Designing an antibody against Grainyhead-like protein 3

The target is Grainyhead-like protein 3 from Percomorphaceae, possibly a single domain of it: MKRLYPDREQVSSAPSKHARREDPQRVLLYVRTHTEEVFDALMLSAPTLSGLRDAVSEKYGLQKDTIGKIYKKCKRGIFIHMDDNIIQHYTNQAAFLIEMSEVSNGQFQVTLIEV

The starting antibody Fv, its heavy and light chains each numbered sequentially: VH: QVQLVQSGAEVKKPGSSVKVSCKASGGRFRIHDISWVRQAPGQGLEWMGWINSILGTTNYAQKFQGRVIITADESSNTAYMELNSLKSEDTAVYYCAKNNQIRVGRIYVTLPFTLGIWGQGTMVTVSS VL: DIVLTQTPLSLPVSLGDQASISCRSSQSLLASNGNNYLHWYLQKPGQSPKLLIYKASNRASGVPDRFSGSGSGTDFTLKISRVEAEDLGVYFCSQSIQPYTATFGAGTKLELK

Computed backbone of the complex, before any changes:
């Protein structure tokens, strides 16, 4: 009924391998609003845009599905879309001012201004 | 509280240009989004355009497209509106205004084009 | 193009009266999130405009509760329950349903009889 061993075991004792991402690297960012002087930690559960939306949603008490585009303003003034590629290449501890705008479709637009 | 302070009144000849400044002061707020609205004597409010210096974008009302240039200087926390090829019908008070913010928990959220903070206005008179 | 039509254009009142000002939009200002992007301003003589009501019914900070906004879609009303002298001036509605832009109604002058 069961044919070969299912993969329960790949379980663990099979040598191999398994995807080589043993622990996903946690991304730690620092954020503050323009009215605050002290930064808070923003810990992403995964180095993805979804992980960033989760962290922002939890930090500020917003529904995740209302967070639309997230932008980054770099120190040189360049404005970029945040996406998985950018987030997964962060070294830890980048610091940002966070700003939030409502757009007419009812979503929040987030801007992280690199400090 | 953020205050918007505009440059003083100007008298201009037809065909010339005017550049009105709008400086934000009174806190850590930066000029990120500023609308310009004008009001001819005895008339209503007319939205001219807007800048978002974070996104690097501007948008102008069609009536002013090609004549108006809105800019911002983050280092001086000042926005500018330049109107070219002035005509007598451009005589008006020119206001800068910033979108209102509401508090949601511990963060402030900027509302779309709900102009919550206004400068004092700059009278521009165009006459020969 | 969204056109906002205010009525009346002039509203003479006595102090203590109720006042009601209408703003009608050529297109719906109701977004899919349930918000109406219709706002009200007061401009007193010689002053800059001041935001009174945002998103149809929310009072801006510092605005007395005698001001109330109502309506949805295309028809909106600003009411003043008891007019005071500092309420005199011109009332404008505006819309921001379209991205990156705004328009204003022509205004309603609230003045003493």
């Amino acid at each position: 009924m069961k044919r070969l061993y299912p993969d329960r075991e790949q379980v663990s004792s099979a040598p191999s391998k398994h995807a080589r991402r043993e622990d996903p690297q946690r991304v730690l960012l620092y954020v503050r609003t323009h009215t605050e002087e002290v930064f808070d930690a923003l810990m992403l559960s995964a180095p993805t845009l979804s992980g960033l939306r989760d962290a922002v949603s939890e930090k500020y008490g917003l529904q995740k599905d209302t967070i639309g585009k997230i932008y980054k303003k770099c120190k040189r003034g360049i404005f970029i879309h945040m996406d998985d590629n950018i987030i997964q290449h962060y070294t830890n501890q980048a610091a940002f001012l966070i700003e939030m705008s409502e757009v007419s479709n009812g979503q929040f637009q987030v801007t992280l201004i690199e400090v | 509280q953020v205050q918007l302070v505009q440059s003083g009144a100007e008298v201009k000849k037809p065909g010339s240009s005017v550049k009105v400044s709008c400086k934000a002061s009174g806190g850590r707020f930066r000029i990120h989004d500023i609308s310009w609205v004008r009001q001819a004597p005895g008339q209503g409010l007319e939205w001219m355009g807007w800048i978002n210096s974070i996104l690097g974008t501007t948008n102008y009302a069609q009536k002013f497209q090609g004549r108006v240039i809105i800019t911002a200087d983050e280092s001086s926390n000042t926005a500018y509106m330049e109107l070219n090829s002035l005509k007598s019908e451009d005589t008006a008070v020119y206001y800068c205004a910033k979108n209102n913010q509401i508090r949601v928990g511990r963060i402030y959220v900027t509302l779309p084009f709900t102009l919550g903070i206004w400068g004092q206005g700059t009278m521009v008179t165009v006459s020969s | 193009d969204i056109v906002l039509t205010q009525t009346p254009l002039s509203l003479p009142v006595s102090l203590g009266d109720q006042a009601s000002i209408s703003c009608r939009s050529s297109q719906s200002l109701l977004a899919s999130n349930g918000n109406n992007y219709l706002h009200w301003y007061l401009q007193k003589p010689g002053q800059s405009p001041k935001l009174l009501i945002y998103k149809a019914s929310n009072r801006a900070s510092g605005v007395p509760d005698r001001f109330s906004g109502s309506g949805s879609g295309t028809d909106f009303t600003l009411k003043i329950s008891r007019v005071e002298a500092e309420d005199l001036g011109v009332y404008f509605c505006s819309q921001s349903i379209q991205p990156y832009t705004a328009t204003f109604g022509a205004g309603t002058k609230l003045e003493l009889k």

Every structure and every change in binding described here is computed, not measured.

What happens when heavy R28S and heavy Y108V enter the starting design?

Prediction: The variant ranks far lower. Originally, heavy R28 in CDR-H1 forms a salt bridge with target E37 and hydrogen-bonds to the E36 backbone, while heavy Y108 in CDR-H3 rests against target H34 and T35. With both shortened, the complex cannot be modelled reliably, and neither mutation can be blamed alone. The starting design remains the template, the best so far on which variants are built.

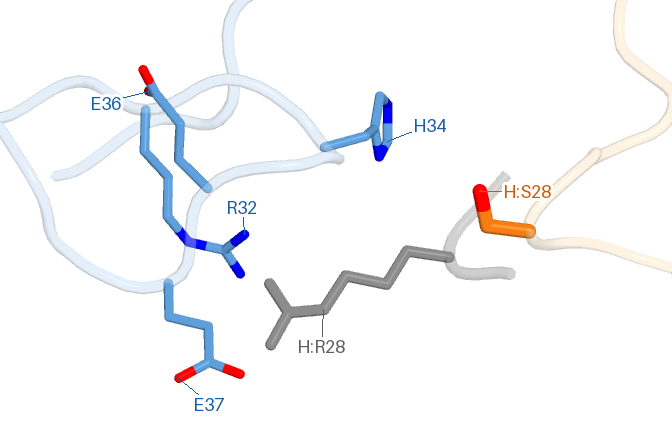
Heavy R28S near target R32, H34, E36 and E37, with the old side chain gray, the new one orange and target residues blue. Throughout, dashed lines are the polar contacts of just the one model drawn; the text follows the consensus of the predictions, so the two can differ.

How does heavy N100H fare together with light A31S?

Prediction: The pair is favored and becomes the template. Heavy 100, in CDR-H3, has no lasting contact with the target before or after. In CDR-L1, light A31 only grazes target S104, whereas serine hydrogen-bonds to its backbone. A small hydroxyl reaching an exposed loop is a plausible source of the gain, though the histidine may contribute indirectly.

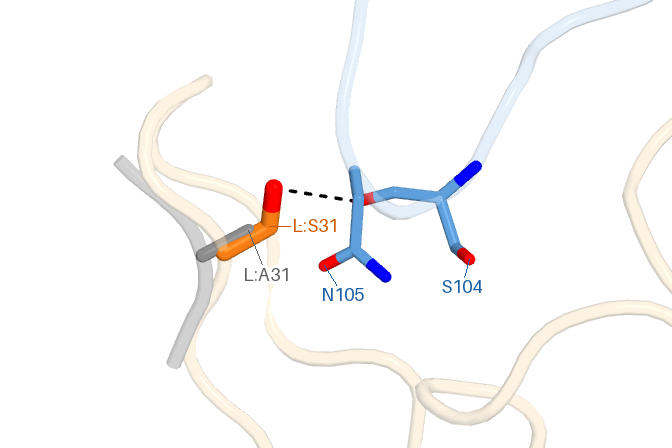
Light A31S beside target S104 and N105.

What does heavy Y108F do?

Prediction: The rank is essentially unchanged, and the template keeps tyrosine. Both rings lie against target T35, so the tyrosine hydroxyl appears dispensable.

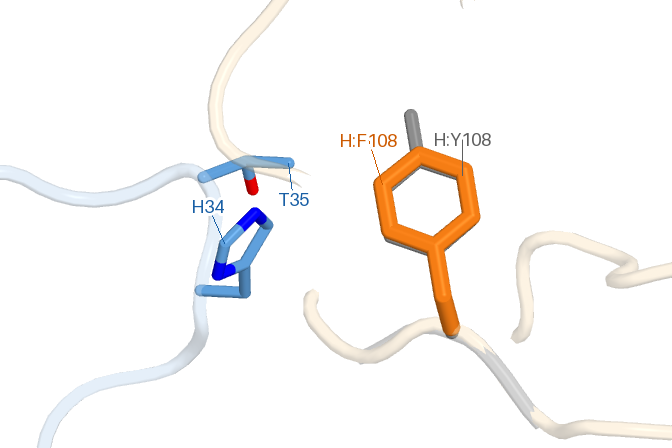
Heavy Y108F beside target H34 and T35.

What follows from heavy R30S with heavy L55R?

Prediction: This is a better predicted binder, and both mutations are carried forward. Heavy 30, in CDR-H1, makes no persistent contact in either form. In CDR-H2, arginine takes over leucine's place against target F79, where its long side chain can lie along the ring. Neighboring heavy I54 gains packing and a backbone hydrogen bond with target K73. The loop may be settling more closely, but the credit cannot be divided between the mutations.

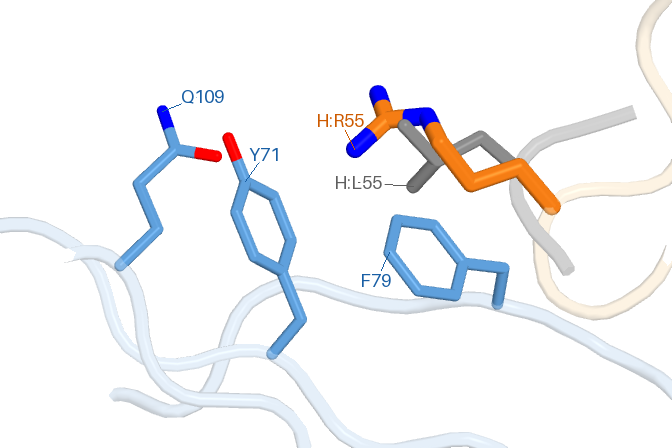
Heavy L55R near target Y71, F79 and Q109.

How does the calculation treat heavy I107Y?

Prediction: It is strongly disfavored. Heavy I107, in CDR-H3, nestles among target T33, Y60, I98 and M100. Tyrosine keeps Y60 and M100 and reaches L62, but gives up T33 and I98. Heavy V109 also loses target M100, and heavy I54 loses its hydrogen bond to target K73. This largely hydrophobic patch seems to suit a compact branched side chain better than a long ring with a polar tip.

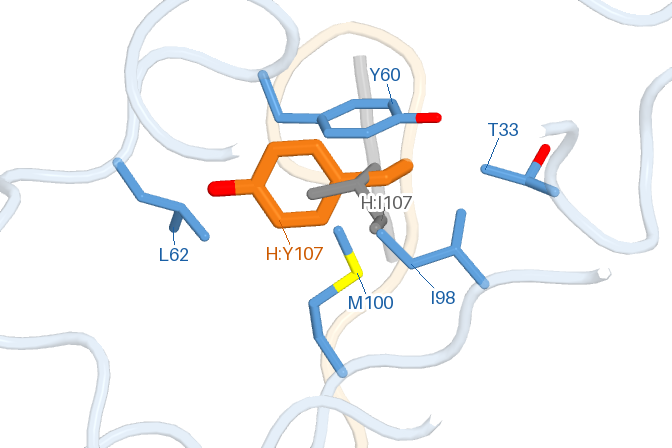
Heavy I107Y among target T33, Y60, L62, I98 and M100.

What about heavy R28F with light I97T?

Prediction: The variant ranks level with the template, which stays. Heavy R28 here makes a backbone hydrogen bond to target H34 and sits near the like-charged R32. Phenylalanine instead leans on H34 and T35, and heavy R55 picks up a hydrogen bond to target Q109. Light 97, in CDR-L3, bonds to target S104 through its backbone, which threonine does equally well. Arginine does not appear essential at heavy 28.

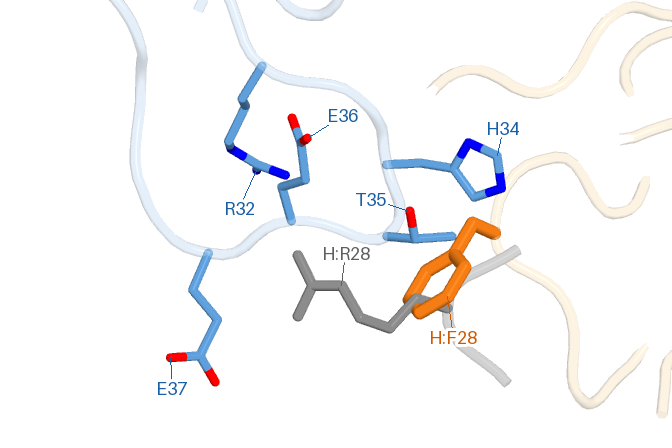
Heavy R28F near target R32, H34, T35, E36 and E37.

What is the effect of heavy Q101R?

Prediction: It brings a predicted gain and joins the template. This CDR-H3 residue goes from brushing target H34 to brushing the acidic E99, and the clearer changes lie further along the loop. Heavy V104 comes to rest on target F108. Heavy R106 trades salt bridges with target E36 and D40 for hydrogen bonds to the backbone of E58 and K59, and no longer suffers a close like-charge contact with K59. The benefit may therefore come from reseating the loop.

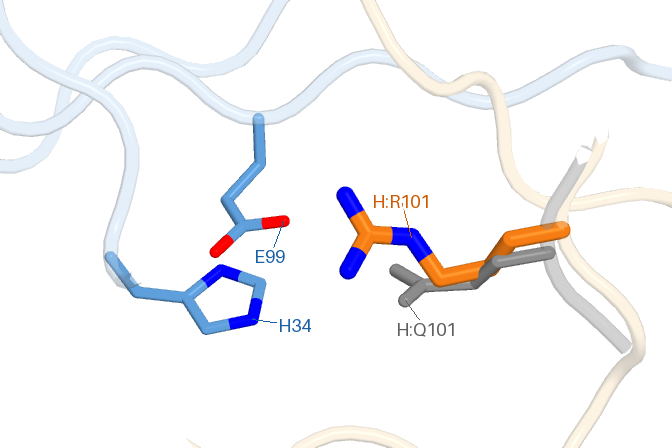
Heavy Q101R near target H34 and E99.

Where do heavy R28G and heavy V104W leave the design?

Prediction: It ranks much lower. Glycine gives up the arginine's packing on target H34 and T35 and its hydrogen bond to the E36 backbone. At heavy 104, tryptophan keeps target L62 and bonds to the G61 backbone, but loses F108. Heavy R106 returns to its earlier salt bridges and drops its bonds to the backbone of target E58, K59 and Y60. The bulky ring may displace CDR-H3, although the glycine could share responsibility.

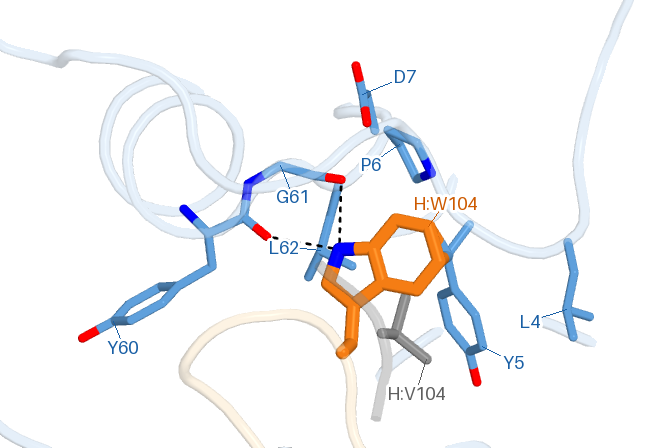
Heavy V104W with target L4, Y5, P6, D7, Y60, G61 and L62, the old binder laid onto the new pose.

What comes of combining heavy I54Q and heavy R106L?

Prediction: The result is a large predicted loss. Glutamine at heavy 54 stays against target F79 and I113 and even hydrogen-bonds to E99. Leucine at heavy 106 retains its hold on target Y60 but cannot donate arginine's hydrogen bonds to the E58 and K59 backbone. Further away, light Y37 loses its packing against target E102 and S104, and heavy R28 against H34. The new bond evidently does not offset the pair's costs.

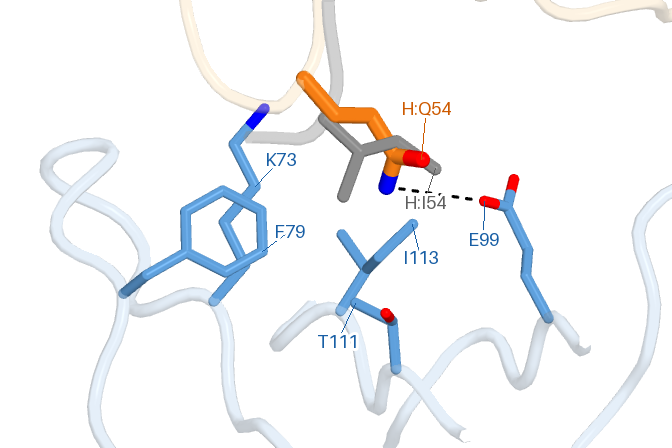
Heavy I54Q among target K73, F79, E99, T111 and I113.

How do heavy I54L and light S31T compare with the template?

Prediction: They rank about the same and are not kept. Leucine preserves contact with target F79 and I113 and the backbone bond to K73, exchanging E99 for packing on K73 and T111. Threonine at light 31 loses the hydrogen bond to target S104, and light N33 slips off target G106. Either that bond matters only modestly or the leucine compensates.

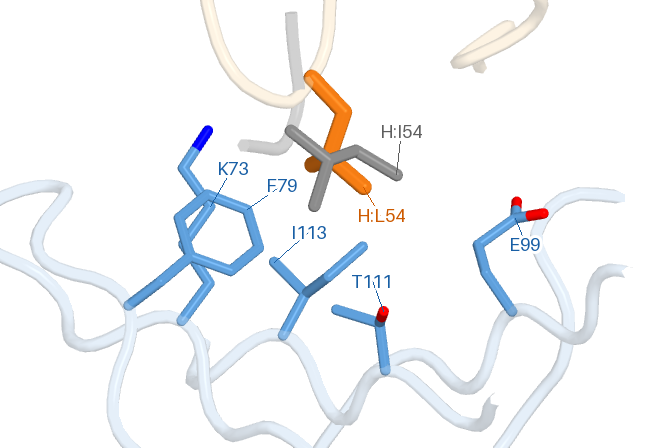
Heavy I54L among target K73, F79, E99, T111 and I113.

What happens with heavy S30T and light S96P?

Prediction: There is no clear gain or loss, so the template stands. Heavy 30 skims target H34 as either residue, while heavy H32 replaces heavy R28 against that histidine. Proline in CDR-L3 ends a faint contact with target S104, which also loses packing from light Y37 and a backbone bond from light I97. These particular contacts seem to have some slack.

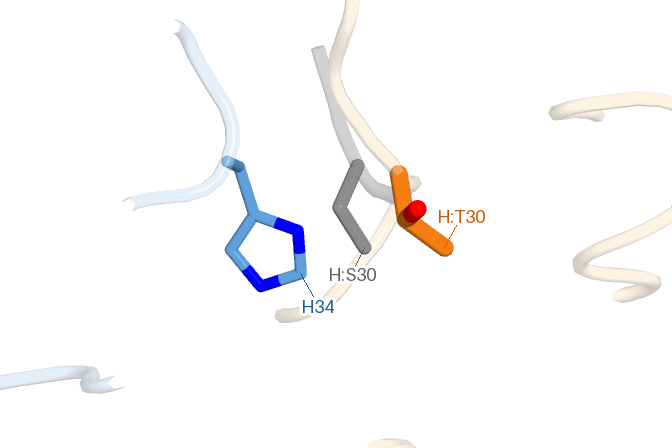
Heavy S30T near target H34.

What does heavy R106E do?

Prediction: It makes a poorer predicted binder. Glutamate keeps the packing and backbone pairing with target Y60 but loses the hydrogen bonds to the backbone of E58 and K59. Those residues lie at the end of a helix, where exposed carbonyl oxygens welcome a positive hydrogen-bond donor. A carboxylate cannot play that part and may be repelled.

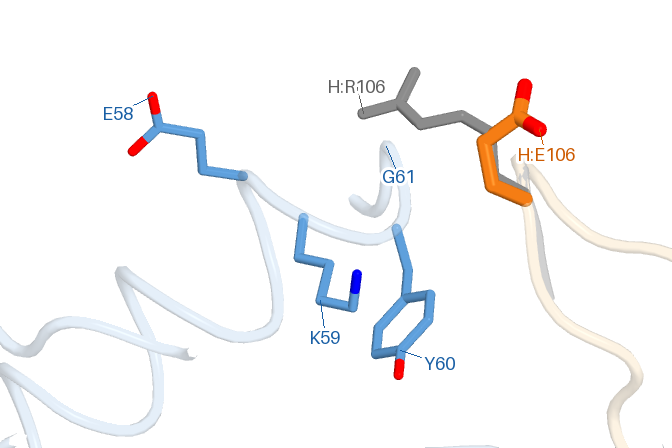
Heavy R106E beside target E58, K59, Y60 and G61.

How does heavy R55Y fare alongside heavy Y108T?

Prediction: The pair is disfavored. Tyrosine at heavy 55 stays on target F79 and adds hydrogen bonds to Q109 and T111. Heavy I54 also reaches target T111, and heavy R28 regains its salt bridge with target E37. Heavy 108 has only a glancing contact with target M100 either way, so the contacts do not explain the loss. Both variants that remove the ring at heavy 108 rank lower, hinting that it supports the loop, but each carries another mutation.

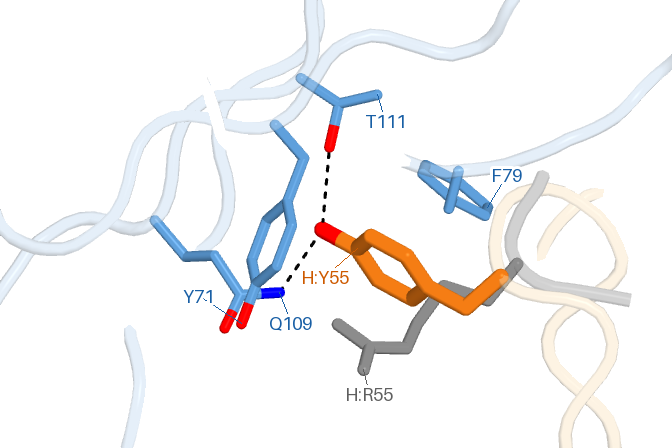
Heavy R55Y near target Y71, F79, Q109 and T111.

What about heavy R28Q with light Y37H?

Prediction: The rank holds roughly steady, and the template is retained. Glutamine only brushes target H34 and T35, losing the bond to E36 but also removing a positive charge near R32. Light Y37, in CDR-L1, lies against target E102 and S104 and hydrogen-bonds to E102 and the V103 backbone. Histidine bonds to the S104 backbone instead, while light I97 loses its own bond there. This region apparently accepts more than one polar arrangement.

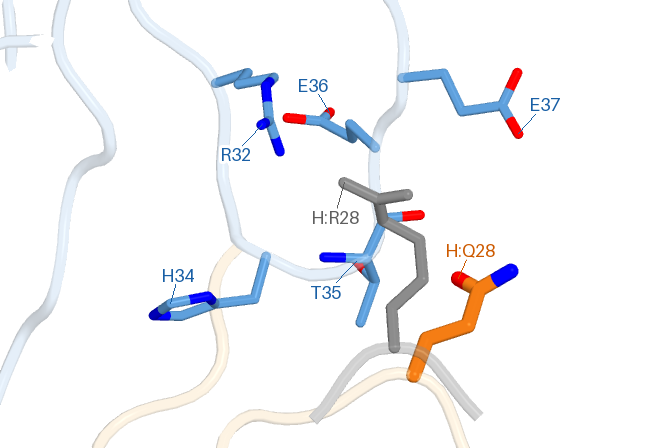
Heavy R28Q near target R32, H34, T35, E36 and E37.

What results from heavy R106L with light K55R?

Prediction: The variant ranks lower. In CDR-L2, arginine maintains the salt bridge that light K55 makes with target E102. Leucine at heavy 106 again keeps target Y60 while forfeiting the bonds to the E58 and K59 backbone. It is the likelier cause, since every variant that replaces this arginine loses those bonds and drops in rank.

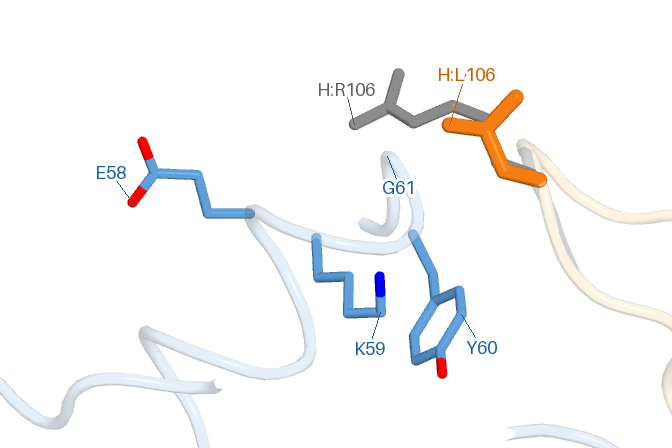
Heavy R106L beside target E58, K59, Y60 and G61.

What is the effect of light N35S?

Prediction: The calculation is largely indifferent, and the mutation is not adopted. This CDR-L1 asparagine only just reaches target E102, and the shorter serine makes no regular contact, so there seems little to lose.

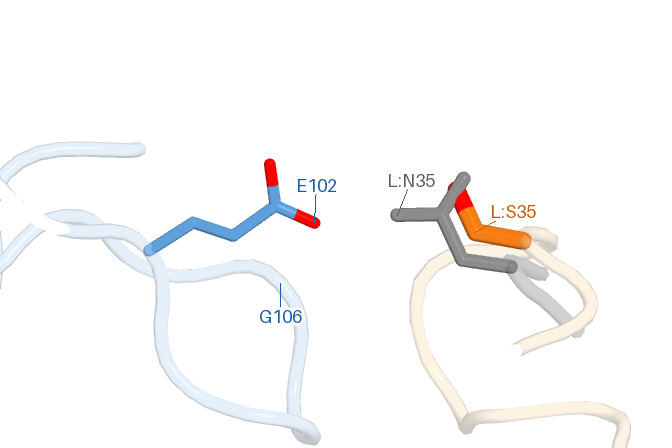
Light N35S near target E102 and G106.

How does the calculation treat heavy V109E?

Prediction: It is heavily disfavored, and no dependable complex emerges. Heavy V109, in CDR-H3, fits against target M100, S101, E102 and F108. Glutamate would put a charge against the nonpolar methionine and phenylalanine, next to another acid, which probably explains the loss.

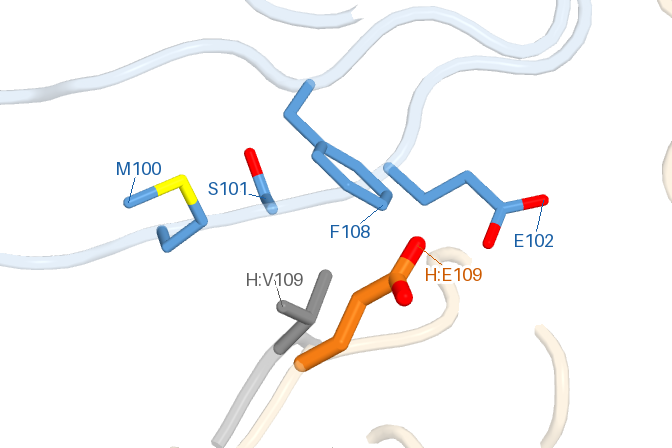
Heavy V109E with target M100, S101, E102 and F108, the variant laid onto the earlier design's pose.

The best design overall carries heavy R30S, L55R, N100H and Q101R, plus light A31S. It ranks far above the start, with a confidently modelled interface.

Its sequence is: VH: QVQLVQSGAEVKKPGSSVKVSCKASGGRFSIHDISWVRQAPGQGLEWMGWINSIRGTTNYAQKFQGRVIITADESSNTAYMELNSLKSEDTAVYYCAKNHRIRVGRIYVTLPFTLGIWGQGTMVTVSS VL: DIVLTQTPLSLPVSLGDQASISCRSSQSLLSSNGNNYLHWYLQKPGQSPKLLIYKASNRASGVPDRFSGSGSGTDFTLKISRVEAEDLGVYFCSQSIQPYTATFGAGTKLELK

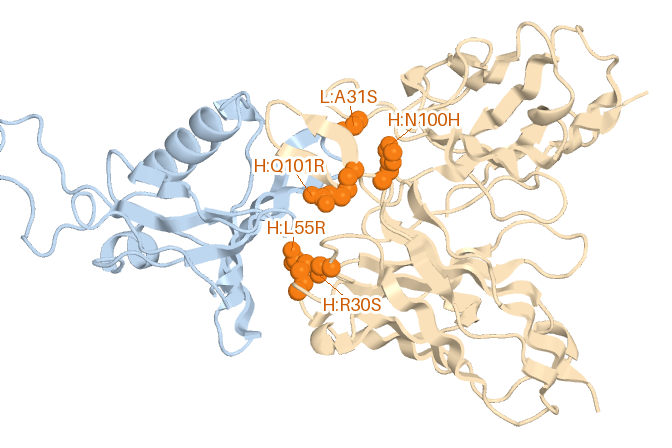
The final complex, with the target pale blue, the binder pale orange and side chains that differ from the start as orange spheres.

What does this target want from a binder?

The predictions favor an interface centered on CDR-H3. Heavy 107 and 109 want compact hydrophobic side chains, isoleucine against target Y60 and M100 and valine against M100 and F108, while the backbone of heavy T110 pairs with target M100 and E102. Heavy 106 favors arginine, which can hydrogen-bond to the helix end at target E58 and K59. Arginine also helps at heavy 101, probably indirectly.

Around this core, the favored designs put isoleucine or leucine at heavy 54 and arginine at heavy 55 against target F79. A positive residue at light 55 meets target E102, and serine at light 31 reaches the S104 backbone. Light 35 is tolerant, and heavy 28 accepts phenylalanine or glutamine in the pairs tried.

The predictions argue against tyrosine at heavy 107 and acids at heavy 106 or 109. With less certainty, because the mutations come in pairs, they also discourage leucine at heavy 106, tryptophan at 104, glutamine at 54, very small residues at 28 and loss of the ring at 108. Extra hydrogen bonds alone do not ensure a predicted gain, and keeping CDR-H3 well seated appears to matter more.